# Reshaping a minibinder against a Ruminococcus DUF2325 protein

The target is a DUF2325 domain-containing protein from Ruminococcus, possibly a single domain of it. The site combines nonpolar side chains on strands and a neighboring helix with exposed backbone and several charged residues.

Target sequence: MSVVIIGGNECMSRQYADVCMEHGCTAKVFPKETGPIEKKIGSPDLMILFTRTVSHKMVQGAVKAAKKNSIPIARVQSSSISALRALLGQKGMAQA

Starting 72-residue minibinder: SLRKAQNRISLFKLIIAQYMEEMREARRKIRQAKDPEEKREAEEDYRMTRRQFERLVRVLREAEREARRLAQ

The two are predicted to dock like this:
Amino acid sequence: MSVVIIGGNECMSRQYADVCMEHGCTAKVFPKETGPIEKKIGSPDLMILFTRTVSHKMVQGAVKAAKKNSIPIARVQSSSISALRALLGQKGMAQA
Amino acid sequence: SLRKAQNRISLFKLIIAQYMEEMREARRKIRQAKDPEEKREAEEDYRMTRRQFERLVRVLREAEREARRLAQ
Repeated sequence: MSVVIIGGNECMSRQYADVCMEHGCTAKVFPKETGPIEKKIGSPDLMILFTRTVSHKMVQGAVKAAKKNSIPIARVQSSSISALRALLGQKGMAQA
Repeated sequence: SLRKAQNRISLFKLIIAQYMEEMREARRKIRQAKDPEEKREAEEDYRMTRRQFERLVRVLREAEREARRLAQ
């Protein structure tokens, strides 16, 4: 499974990719805008969007690209490693 | 592995729930559009959101088949 990660802390980009690898995912990390995002994300199976730390401009470009290419988006408020690990190891604590 | 397949099922079910809400919101925007141009934009947004949802469903079904194979 291939993923794209939008936002988060730039200094943690390697750690984000390592966590994805632990869950059998390859990842590209885009912590900040580095040009036309549409051309850089390709066709991943999932986009992970760190909503707390992402600029408005980056959000608009990433969401537009995902919609155009039918890429599903998982929105995560915290950009911590533990938040990413919890998402990928998703243990459904269902509300009865 | 079975654990990886089960984790993917749980993840994709969570995202599907988010997309069901997204689609309801997109339909509301179509109803609330005040002119033909706004309505066309809302309809296109709904179609794109629906295609994202349809891809999620396909990925979920694949993960479910894999989990069944691994559980044998």

All structures and binding outcomes here are computational predictions, not measured results. Each design is made from, and compared with, the best one so far, called the incumbent.

## The central strands and their rim

The first design is I15Y/R55H. In binder helix 1, I15 rests on target L46 and A74. In helix 2, R55 hydrogen-bonds to the backbone of target P44 and S70, forms a salt bridge with target D45 and lies against P72. The pair is strongly disfavored by the calculation, which finds no reliable binding arrangement. Tyrosine may crowd the strands, histidine may fall short of arginine's partners, or both.

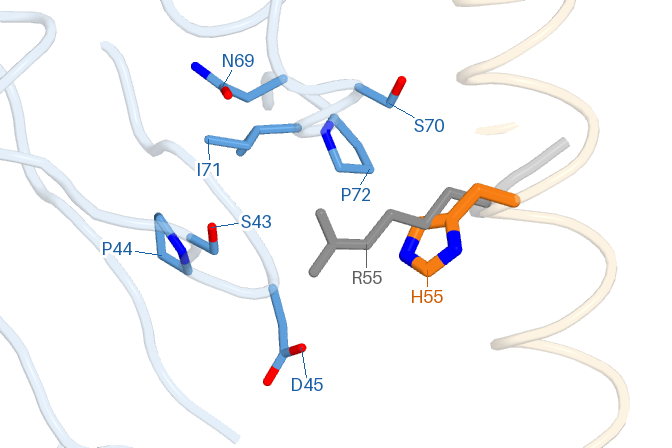
R55H overlaid on the earlier pose near target P44, D45, S70 and P72, with the old side chain gray, the new one orange and target residues blue. In every panel, a dashed line is a polar contact in that particular model; a bond that most other predictions lack is treated as absent in the text.

F12W replaces a helix 1 phenylalanine that contacts target M1. It is a predicted gain and becomes the incumbent. Tryptophan reaches both M1 and P72, and that wider coverage plausibly outweighs losses elsewhere, including binder R55's salt bridge.

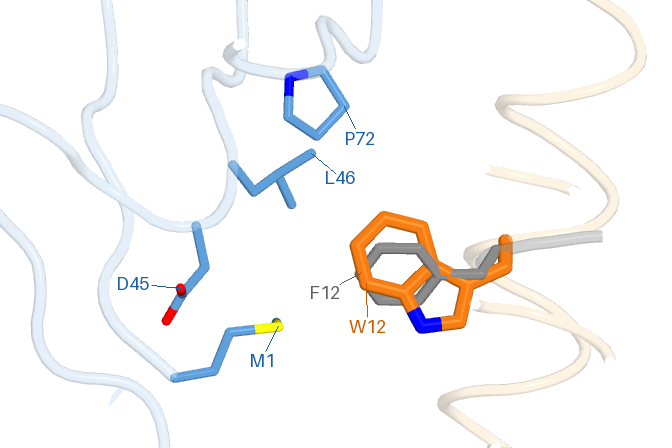
F12W with target M1, D45, L46 and P72.

In K4I/I15V/D45L, binder K4 grazes target H23 and G24, I15 sits on target A74, and binder D45 pairs with target K67. This is a better predicted binder, and all three substitutions carry forward. V15 keeps the A74 contact, while I4 and L45 only brush the target. Binder R8 regains a hydrogen bond to target G24, and L14 meets target L87. The helix may settle better, but no single substitution can take the credit.

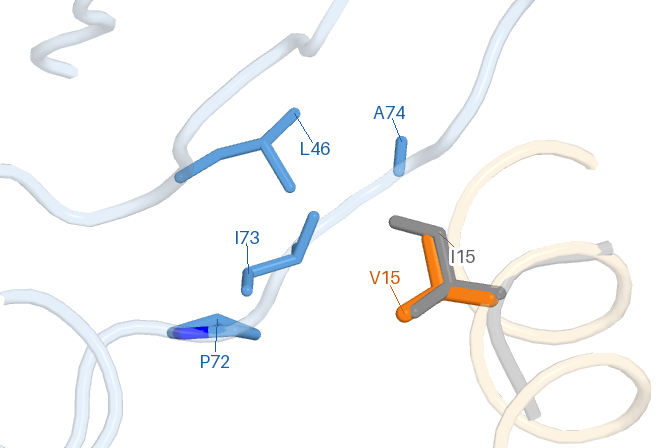
I15V with target L46, P72, I73 and A74.

## Along the two binder helices

S10A/L14S/L56A changes S10, which has no stable partner, L14, which leans on target L87, and L56, which covers target P72. The combination is predicted to be tolerated, and the incumbent stays. S14 gives up L87, but A56 still reaches P72, suggesting that a small side chain suffices there.

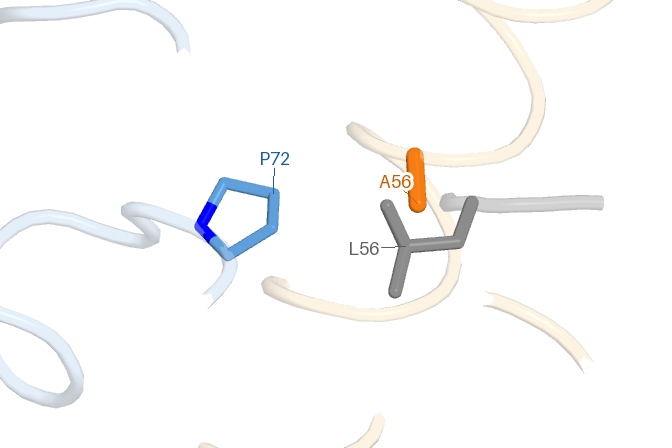
L56A beside target P72.

S10A/L14S/M48L repeats the two helix 1 substitutions and alters M48, which lies along target K67. The result is a predicted loss. L48 has no lasting contact, and S14 merely skims L87. Comparison with the previous design points toward M48L, perhaps because branched leucine follows the lysine less well than flexible methionine.

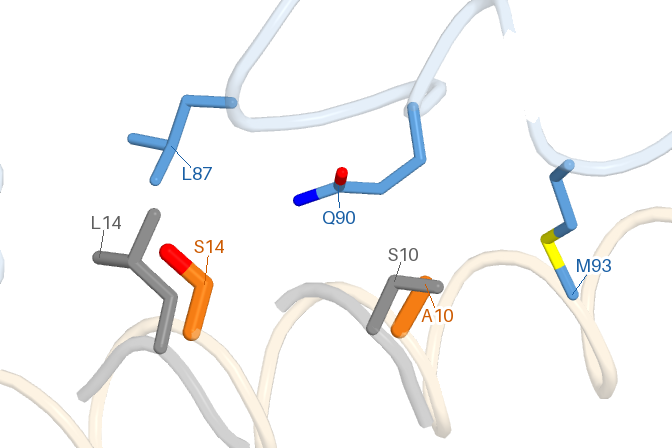
L14S and S10A with target L87, Q90 and M93.

Q6L swaps a helix 1 glutamine that makes no consistent target contact. The prediction is essentially unchanged, so Q6 stays. Leucine finds no partner either, which probably explains the indifference.

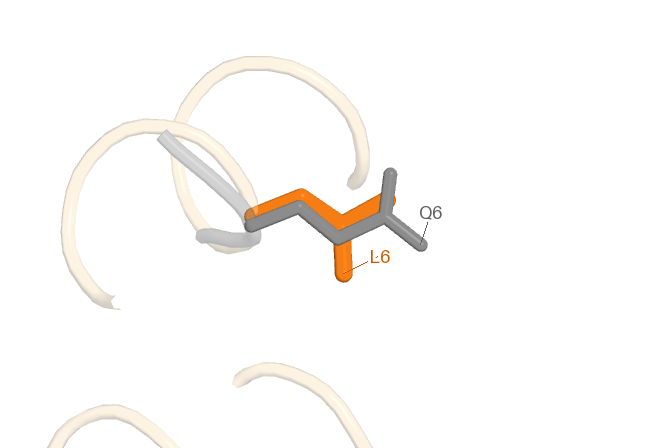
Q6L, with no target residue near enough to draw.

R3N/L11V alters R3, which touches target A94, and L11, which spans target L46 and L87. It is inferior by the score. N3 only grazes target G92, and V11 contacts L88 instead of leucine's partners. Valine may be too short to bridge strand and helix, though its effect is not isolated.

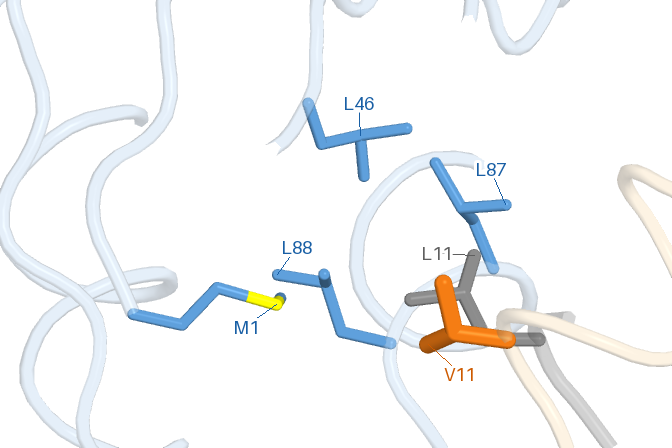
L11V among target M1, L46, L87 and L88.

## Exposed target backbone and nearby packing

R8L/Q52S replaces two long polar residues. R8 lies on target M1 and hydrogen-bonds to the backbone of H23 and G24, while Q52 bonds to the backbone of target S70 and I71. A large predicted loss follows. L8 keeps only M1, and S52 scarcely reaches target K67. The missing hydrogen bonds are the likely cost, since leucine's side chain cannot form them and serine's is short.

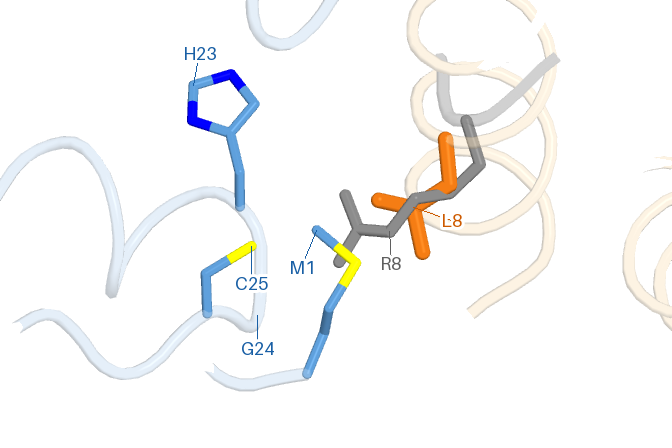
R8L with target M1, H23, G24 and C25.

R3Y/L11Y puts tyrosines in place of R3, on target A94, and L11, on target L46 and L87. The calculation strongly disfavors it. No dependable complex emerges, so crowding at position 11 is only a guess.

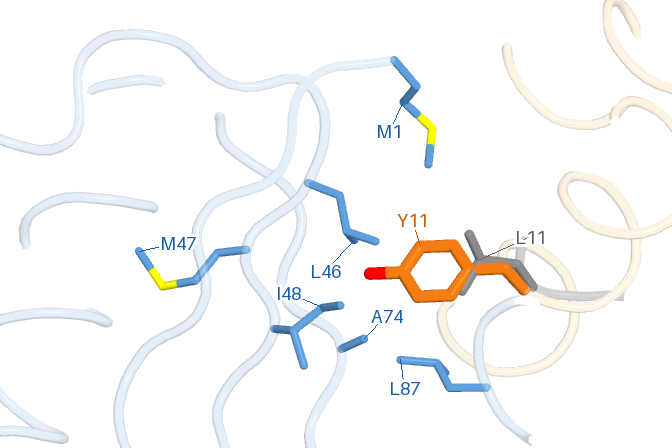
L11Y superimposed on the earlier pose, near target M1, L46, A74 and L87.

Next is Q18Y/Y19K/L45W. Q18 rests on target R75 and bonds to its backbone, Y19 bonds to the backbone of target I73, and L45 brushes target K67. This is a far poorer predicted binder, with no well-defined placement. Lost hydrogen bonds, added bulk or a new positive charge near R75 could each contribute.

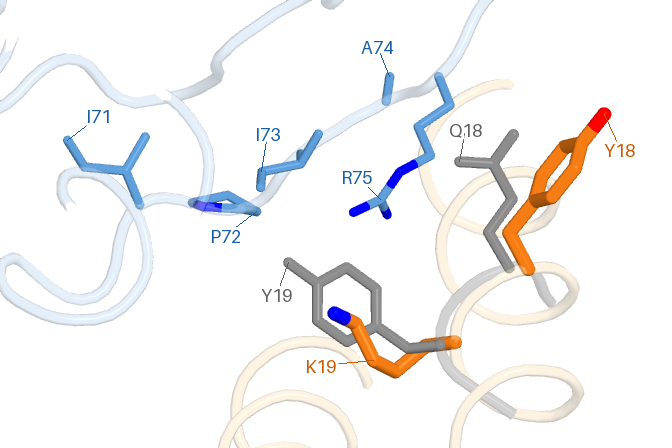
Q18Y and Y19K overlaid on the earlier pose, along target I71 to R75.

L14N/E22Q changes the leucine on target L87 and the binder glutamate that forms a salt bridge with target R75. It comes out about level by the score and is not kept. N14 hydrogen-bonds to the backbone of target A86 and L87, while Q22 hardly touches R75. The new bonds may offset the lost bridge, or both may matter little.

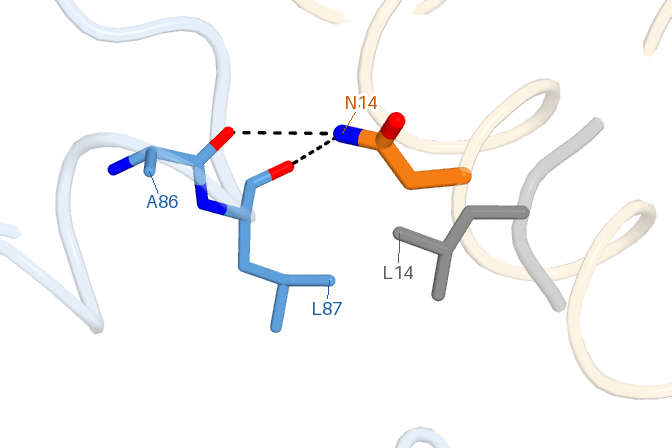
L14N beside target A86 and L87.

## The target's tail and the surface around its P72

R3Q acts alone on the arginine touching target A94. It is predicted to be tolerated, leaving the incumbent in place. Q3 settles against target G92, suggesting that this position needs neither its charge nor that particular partner.

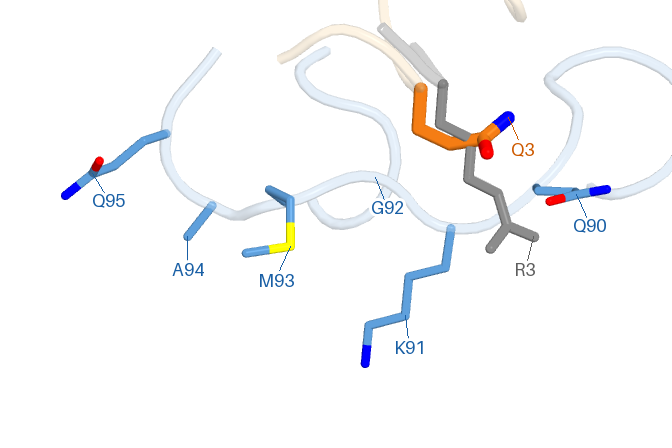
R3Q near target Q90 to Q95, including G92 and A94.

R3W/V15R changes that arginine again, along with V15, which sits on target A74. The pair is predicted to be severely damaging, and the binder cannot be placed with confidence. A long, charged residue on the nonpolar strand surface is a plausible cause, although W3 may contribute.

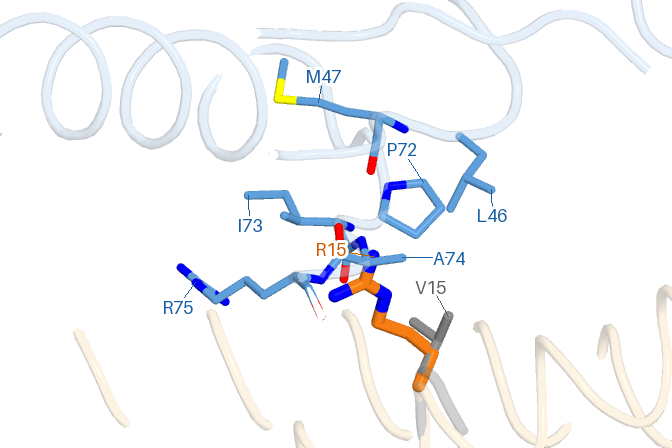
V15R laid onto the earlier pose, with target L46, P72, A74 and R75.

R3K/L56E substitutes the residues touching target A94 and P72, respectively. It is far inferior by the score and yields no trustworthy complex. Lysine is a conservative replacement, so suspicion falls on glutamate, whose charge would be costly to bury against proline.

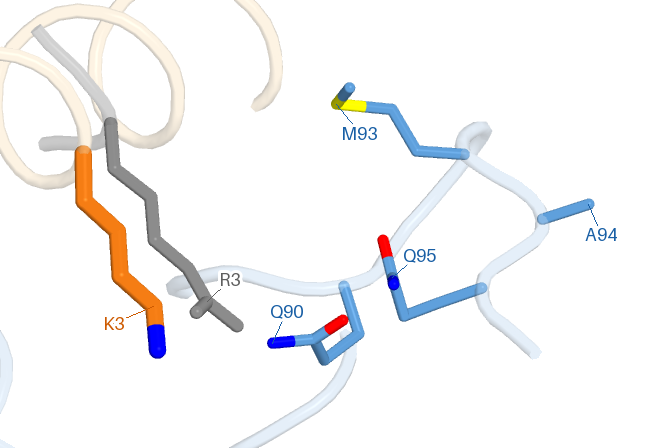
R3K with target Q90, M93, A94 and Q95.

Y19I/L56A replaces the tyrosine bonded to the backbone of target I73 and the leucine on target P72. The design is favored by the calculation and becomes the incumbent. I19 just grazes P72, and A56 stays against it. Meanwhile, target K67 gains packing from binder L45 and hydrogen bonds from T49 and Q52. Smaller side chains may let helix 2 sit differently, but neither substitution is tested alone.

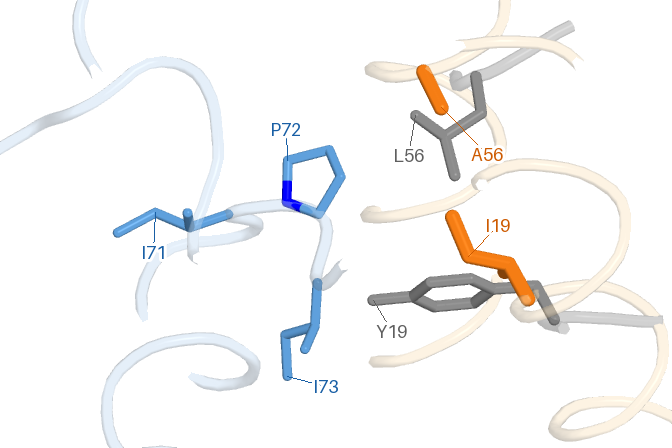
Y19I and L56A with target I71, P72 and I73.

## The edge at target H23 and G24

R8K changes the arginine that contacts target M1 and bonds to the backbone of H23 and G24. The calculation is indifferent, and R8 is retained. K8 loses those bonds and only skims M1, so the contacts do not explain the tolerance. This cautions against blaming R8L alone for the earlier predicted loss.

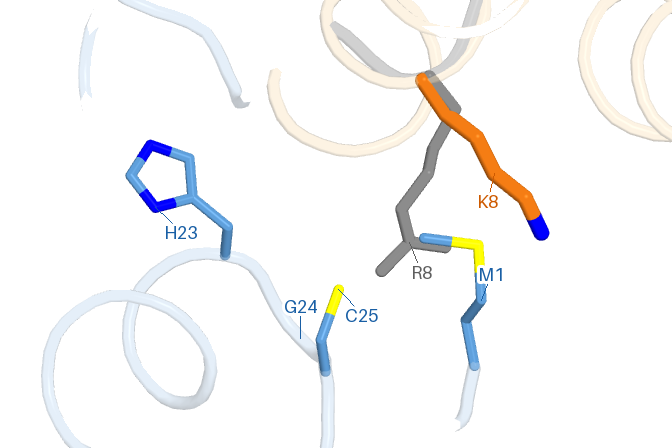
R8K with target M1, H23, G24 and C25.

## The interface as a whole

The best design carries K4I/F12W/I15V/Y19I/D45L/L56A and is a far better predicted binder than the start, with a confidently modelled interface.

Final sequence: SLRIAQNRISLWKLVIAQIMEEMREARRKIRQAKDPEEKREAEELYRMTRRQFERAVRVLREAEREARRLAQ

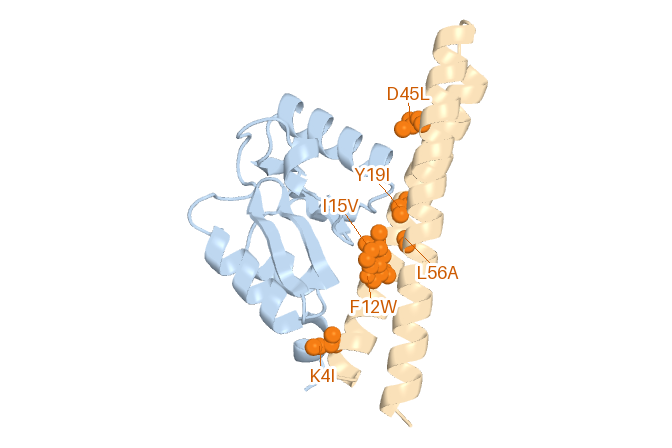
The final complex, with the target pale blue, the binder pale orange and side chains that differ from the start as orange spheres.

The predictions favor a nonpolar center of well-matched sizes: binder L11 across target L46 and L87, a large aromatic W12 over M1, L46 and P72, and compact V15 on L46 and A74. Beside target P72, they favor the smaller pair I19 and A56.

Around that center, the favored design uses long polar side chains to reach target backbone: R8 to H23 and G24, Q18 to R75, Q52 to I71, and R55 to P44 and S70. Binder E22, L45, M48, T49 and Q52 surround target K67, meeting both its hydrocarbon stem and its charged tip. Binder positions 3, 6, 10, 14 and 22 show some latitude, and position 8 accepts lysine.

The predictions argue against tyrosine or valine at binder position 11, bulk or charge at 15, leucine at 48, glutamate at 56, shorter residues at 52 and 55, and Q18Y/Y19K/L45W. Each of these warnings comes from combined substitutions, so the blame on any one position remains an inference.